# Mutating a minibinder against an iron-containing redox enzyme family protein

The target is an iron-containing redox enzyme family protein from a Chloroflexota bacterium.

Target sequence: MSTDAPAQRFVDEVINDIIEPGVERLLESRYFADLRAGTLTKRRMQGFAIQHYRHNMAILKGFALLAVQAAPRNDLFRVYAGGLNEEITHPDMCKKFGFALGLNDDDFENALPAYGCLAHTAACLHDMYLATPAQMRANALSNETMVQRYSTEFDNHLRSYGIPEEAMEFFVVHKGADIEHTERAANAIAQLAVTDEEQERVRAVCRNMAKFKLGKFESIYDEYA

Starting binder: MKIDLDNPEDRYKLGIIMLMVLIKAREEGMTGEEYFEELAKLLKDHGADDEDVKEVFKFLKEY

Folding the sequences together gives this model.
Amino acid sequence: MSTDAPAQRFVDEVINDIIEPGVERLLESRYFADLRAGTLTKRRMQGFAIQHYRHNMAILKGFALLAVQAAPRNDLFRVYAGGLNEEITHPDMCKKFGFALGLNDDDFENALPAYGCLAHTAACLHDMYLATPAQMRANALSNETMVQRYSTEFDNHLRSYGIPEEAMEFFVVHKGADIEHTERAANAIAQLAVTDEEQERVRAVCRNMAKFKLGKFESIYDEYA
Amino acid sequence: MKIDLDNPEDRYKLGIIMLMVLIKAREEGMTGEEYFEELAKLLKDHGADDEDVKEVFKFLKEY
């Protein structure tokens, strides 16, 4: 696993100067401030369960179609086929959380997307389907970092709301597993984004993902009042 | 069916099988665990033996 110093410096700069500030802005937003304070409403918690379920279902379709398209490229095929294999149980985890909040199957299947949730999902599908491999890996690095960090917040605070341990699976899994996968995405970016042009595309993806993720939680906060 | 995941034709076959299982899983309301059971079943219906199925799942977990 050989990454030269300039490539590692670029990836470190993306993480430290773009992704981490985006995480900080997300975790300081109204949704997470309320979560830490013990004042997040049940409805806003339901909103996450519903909207993230919808996101997971859409991304699974994305992985499946892209795995077939990527079959000539072993490295890309592994990403999409392996991603489908890893993510297929995550909608179940969203439902476990939502059922503990009093939701039923129809609440998941009949929900309409919140504006910021739709925007975030569409941007993820764009970066997976229409963007370069480096841009796709940048999307993954940004989103996995943010999911790990906000899942840690949920894991630290939700039990005080009376959420039983069996309903916490989504957050426990994403608190741990996403740490292991961010290093692979970072290494892939270092190998793929070697030109100034591709590096600027990576920065733009990460800047946009920070905004989209914040918009997702702001939309849940507003629409599930 | 022998599955050689260094062969792009076999990657195409696996990708199509996974897509077929995902579509069925959605239509029938399967859990993720039921998806895995159906994937193993469909691989066998297409000629995989138990060792082939193990190699596919090993590949998918080791990316």

All structures here are modeled, so every effect on binding is a prediction rather than a measurement.

## 1. R11K+F36Y+L60V

In the starting binder, our baseline, Arg11 hydrogen-bonds to the backbone of target Ala71 and Pro72 and lies against Ala71, Asn74 and Phe77. Binder Phe36 touches target Asn85 and Ile88, and binder Leu60 meets target Ala81 and Asn85.

The predicted interaction suffers greatly. No reliable bound arrangement emerges, so the loss cannot be traced to one mutation.

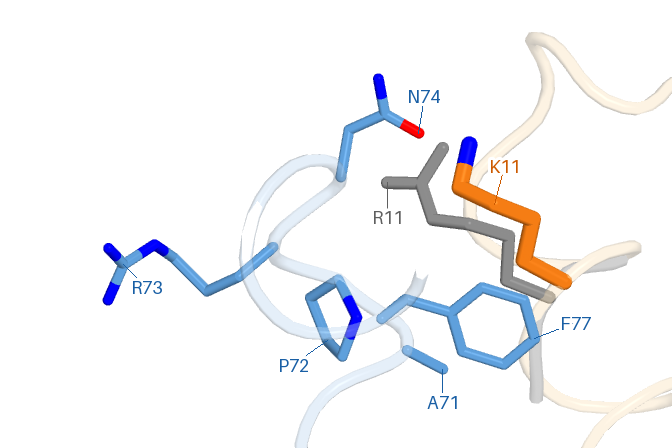
R11K beside target Ala71, Pro72 and Phe77, with the old side chain gray, the new one orange and target residues blue. Throughout, dashed lines are the polar contacts of just the one model drawn; the description keeps to bonds found in a majority of the models.

## 2. R11Y+G15V+F36Y

Binder Arg11 and Phe36 both become tyrosine, while valine replaces Gly15, which grazes target Val68 and Phe77.

I'd call this candidate a heavy loser for predicted binding. Its placement on the target is uncertain, leaving no contacts to explain why.

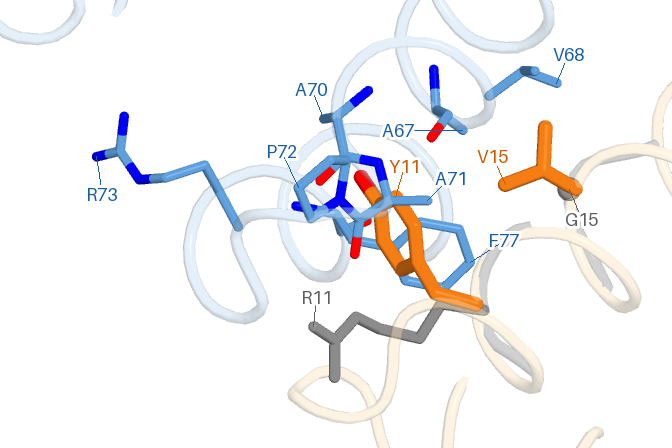
R11Y+G15V overlaid on the baseline's pose, near target Val68, Ala71 and Phe77.

## 3. D6Q+L22M+Y63R

Binder Asp6 brushes target Asn74, and binder Leu22 rests on target Leu60. The binder's terminal Tyr63 covers target Arg78, Val79, Gly82 and Gly83 and hydrogen-bonds to Glu86.

These mutations appear to impair modeled binding. Gln6 stays peripheral, and Met22 adds target Ala64 and Ile88. Arg63 forms a salt bridge with target Glu86, but covers less of the helix and approaches target Arg184. Lost packing and charge repulsion may outweigh the gains, although no mutation is isolated.

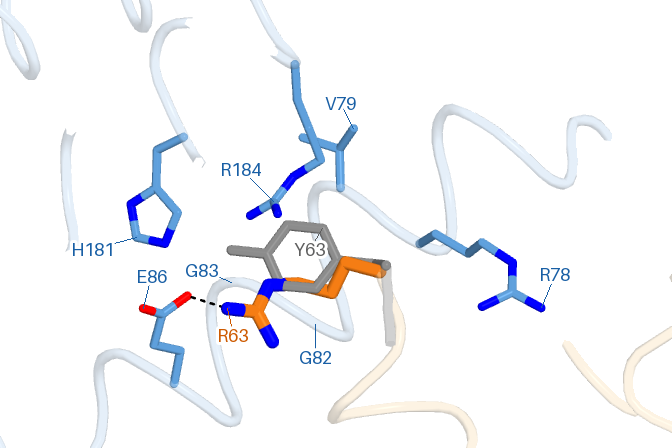
Y63R among target Arg78, Gly82, Glu86 and Arg184.

## 4. R11Y

Tyrosine now replaces binder Arg11, the partner of the target backbone at Ala71 and Pro72, with no other mutation.

Set against the baseline, this candidate has inferior predicted binding. Tyr11 occupies the same patch and hydrogen-bonds to target Asn74, but the backbone bonds disappear. Arginine's long reach and multiple hydrogen-bond donors probably suit those carbonyls better.

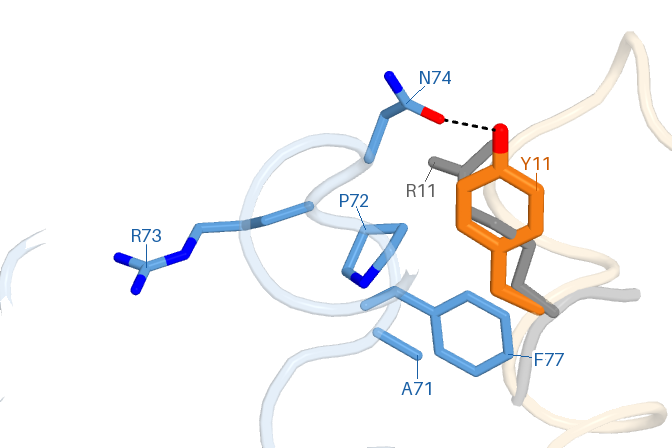
R11Y with target Ala71, Pro72, Asn74 and Phe77.

## 5. K61S

Lys61, in the binder's third helix, has only glancing contact with target Asn85.

The computed interaction is essentially unaffected, and the baseline stands. Ser61 is equally marginal, suggesting that this side chain contributes little.

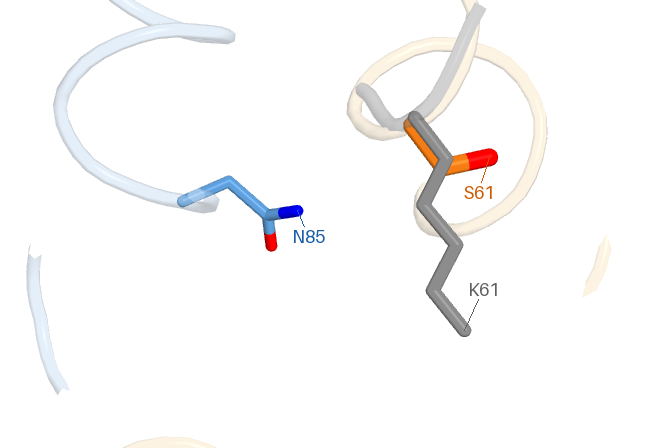
K61S near target Asn85.

## 6. R26M

Arg26, in the binder's first helix, leans on target Met57 and sits near the positive charge of target Lys61.

I'd call R26M a winner for predicted binding, and it becomes the baseline. Met26 nestles against target Met57, Leu60 and Lys61, while binder Leu22 gains target Leu84. Methionine likely relieves repulsion while offering a flexible, nonpolar chain to a largely hydrophobic patch.

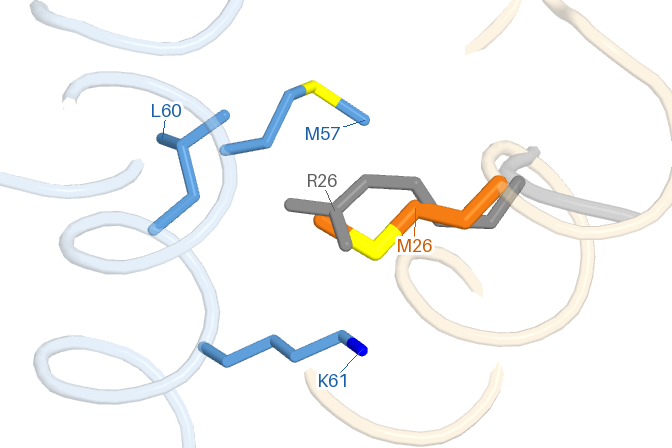
R26M beside target Met57, Leu60 and Lys61.

## 7. I3L+Y12K+Y63H

Binder Ile3 has no lasting target contact, while Tyr12 touches target Val68 and Ala71. Binder Tyr63 now lies against target Arg78, Gly82, Gly83, Glu86 and His181, hydrogen-bonding to Glu86 and, through its own backbone, to Arg184.

The combination appears to improve predicted binding, and all three mutations join R26M in the baseline. Leu3 stays off the interface, and Lys12 keeps only target Ala71. His63 retains target Arg78, Gly82 and the Glu86 hydrogen bond, while the backbone of binder Glu62 gains a bond to target Arg78. Packing shrinks overall, so the contacts do not readily explain the gain, and no single mutation can take credit.

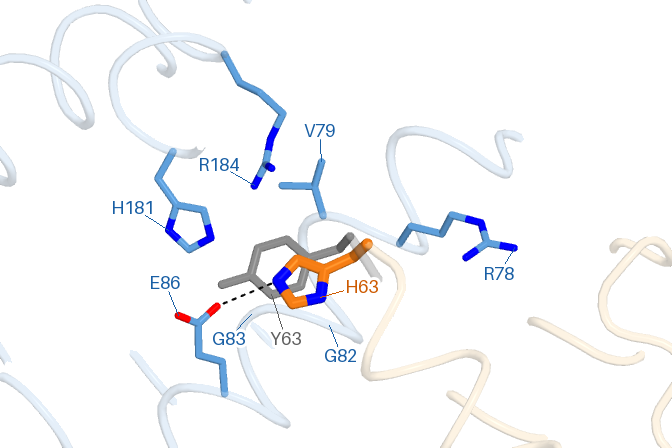
Y63H among target Arg78, Gly82, Glu86 and His181.

## 8. R11H

Histidine replaces binder Arg11, which still bonds to the backbone of target Ala71 and Pro72.

Compared with the new baseline, modeled binding is far inferior. His11 touches target Asn74 and Phe77 but loses both backbone bonds, probably because it is too short to reach them.

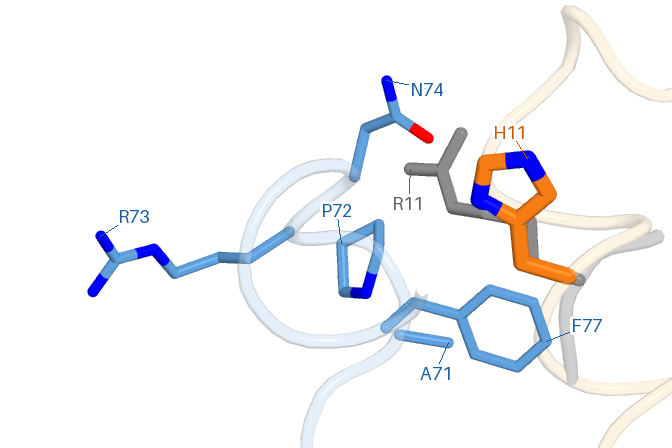
R11H with target Ala71, Pro72, Asn74 and Phe77.

## 9. I23E

Ile23, in the binder's first helix, makes no consistent contact with the target.

The predicted interaction is about the same, so I23E is not kept. Glu23 forms a salt bridge with target Lys61, but binder Met26 loses its contact with that lysine. The two changes may cancel, and exposed salt bridges often yield little because water competes for the charges.

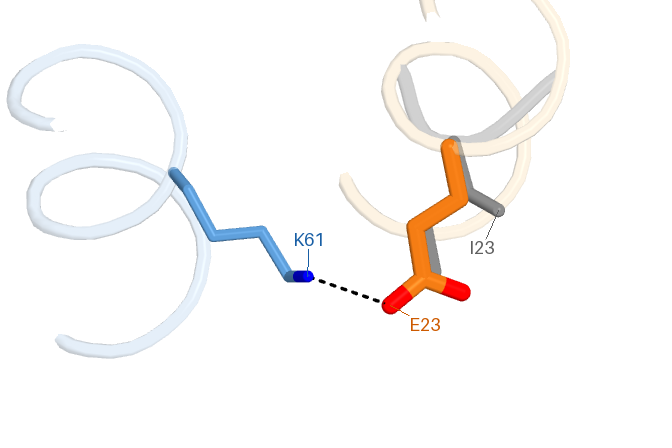
I23E beside target Lys61.

## 10. L5Y+P8A+Y35V

Binder Leu5 skims target Asn74, and binder Pro8 skims target Ala71 and Pro72. Tyr35, in the binder's second helix, rests on target Ile88.

I'd call this combination a major loser for expected binding. The model finds no dependable docking arrangement. Valine could lose the Ile88 contact and weaken the binder's helix, but either of the other mutations could be responsible.

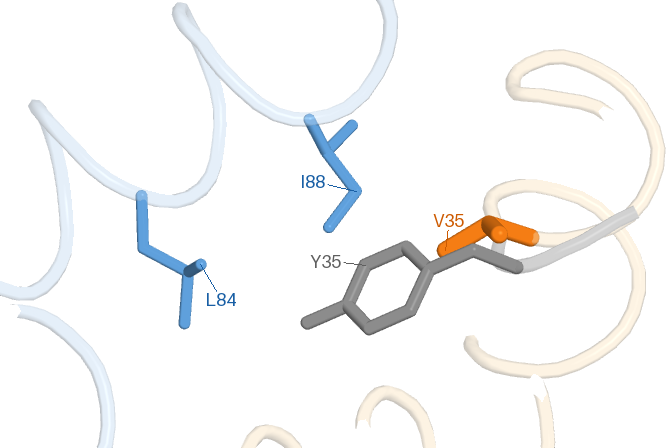
Y35V near target Leu84 and Ile88.

## 11. P8L

Leucine replaces Pro8, which sits early in the binder's first helix, just within reach of target Ala71 and Pro72.

P8L appears to impair computed binding. Leu8 presses more closely on both residues, but binder Arg11 loses its bond to target Pro72, as does binder Glu62 to target Arg78. The added bulk may displace hydrogen bonds worth more than the new packing.

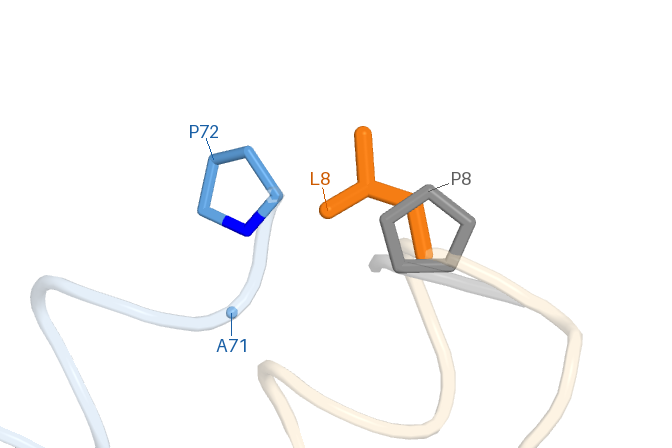
P8L beside target Ala71 and Pro72.

## 12. M20S+I23E+F59V

Binder Met20 and Ile23 have no persistent target partners, whereas Phe59, in the third helix, lies against target Phe77 and Arg78.

Predicted binding is indistinguishable from that of the baseline, which is retained. Neither Ser20 nor Glu23 engages the target steadily, Val59 scarcely reaches target Arg78, and binder Glu62 loses its bond there. The aromatic ring at position 59 seems dispensable in this combination.

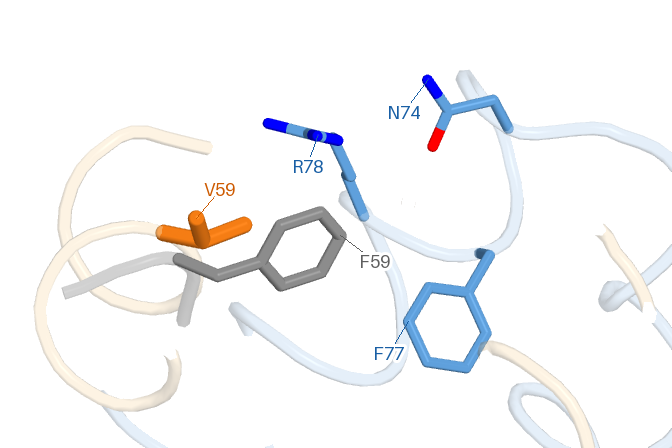
F59V near target Asn74, Phe77 and Arg78.

## 13. K61S

Serine is tried again at binder Lys61, which still only brushes target Asn85 in the current baseline.

The modeled interaction is practically unchanged, and the mutation is left out. Ser61 remains at the fringe, and the bond from binder Glu62 to target Arg78 disappears, suggesting that this bond matters little.

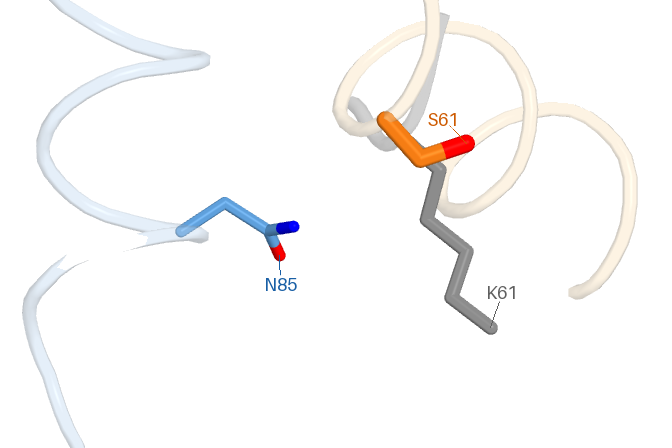
K61S with target Asn85.

## 14. R11H+F59Y+H63Y

Binder Arg11 holds the target backbone at Ala71 and Pro72, and binder Phe59 touches target Phe77 and Arg78. Binder His63 meets target Arg78, Gly82 and Glu86.

I'd call this candidate a loser for predicted binding, by a wide margin. Tyr59 keeps its neighbors and Tyr63 preserves the Glu86 hydrogen bond, but His11 trades the backbone bonds for one to target Asn74. Since R11H alone causes a large loss, it is the likeliest cause.

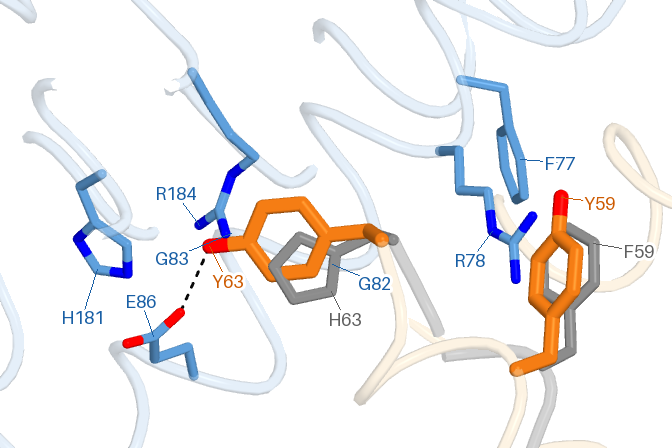
F59Y+H63Y among target Phe77, Arg78, Gly82 and Glu86.

## 15. F36K

Phe36, in the binder's second helix, contacts target Asn85 and Ile88.

F36K appears to have no appreciable effect on predicted binding and is not adopted. Lys36 gives up Asn85 but keeps Ile88, where its hydrocarbon stem may stand in for the ring.

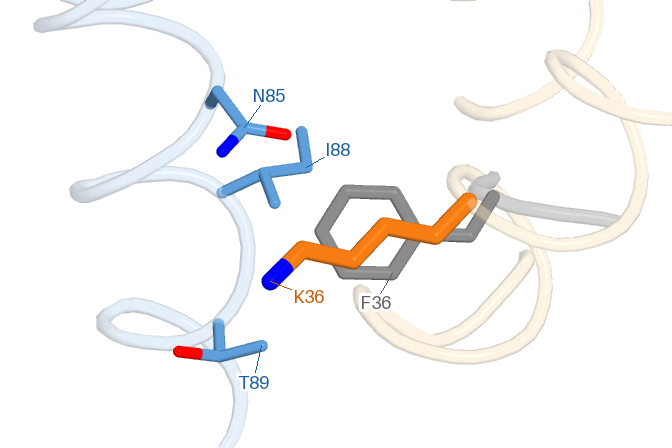
F36K near target Asn85, Ile88 and Thr89.

## 16. G15A+F36K+D49T

Binder Gly15 lightly touches target Val68 and Phe77, and binder Phe36 meets target Asn85 and Ile88. Asp49 lies in a binder loop without stable target contact.

Against the baseline, computed binding is about equal, so none of these mutations is kept. Ala15 fits against target Ala67, Val68 and Phe77, Lys36 touches both of the ring's former partners, and Thr49 stays unengaged. A methyl group seems tolerated at position 15, without evident benefit.

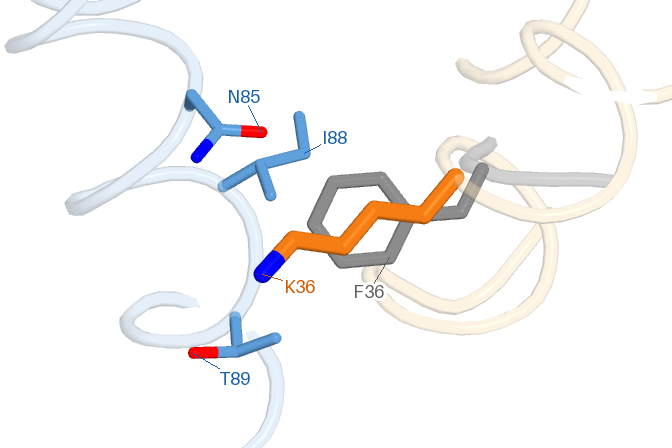
F36K beside target Asn85, Ile88 and Thr89.

## What the predictions favor

The best design is candidate 7, which carries I3L+Y12K+R26M+Y63H. It has a confidently modeled interface and is predicted to bind better than the start.

Final binder: MKLDLDNPEDRKKLGIIMLMVLIKAMEEGMTGEEYFEELAKLLKDHGADDEDVKEVFKFLKEH

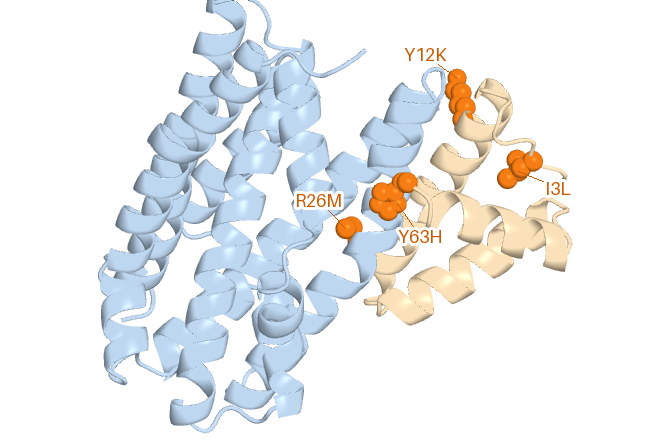
The final complex, with the target pale blue, the binder pale orange and the mutated side chains as orange spheres.

The predictions favor arginine at binder position 11, bonded to the target backbone at Ala71 and Pro72. At position 26 they prefer nonpolar methionine to arginine beside target Met57 and Lys61. At position 63, histidine and tyrosine both hydrogen-bond to target Glu86, although histidine's advantage is seen only alongside Leu3 and Lys12.

Binder Leu14, Ile16, Met18, Leu19 and Leu22 form a hydrophobic face against the target's helices, and binder Tyr35 covers target Ile88, but none is tested alone. Binder positions 23 and 61 tolerate the polar replacements tried, and position 36 accepts lysine.

The modeled results argue against histidine or tyrosine at binder position 11, the bulk of leucine at position 8, and positive charge next to target Lys61 or, less certainly, Arg184. Extra contacts alone do not ensure better predicted binding, especially when binder Arg11 loses its hold on the target backbone.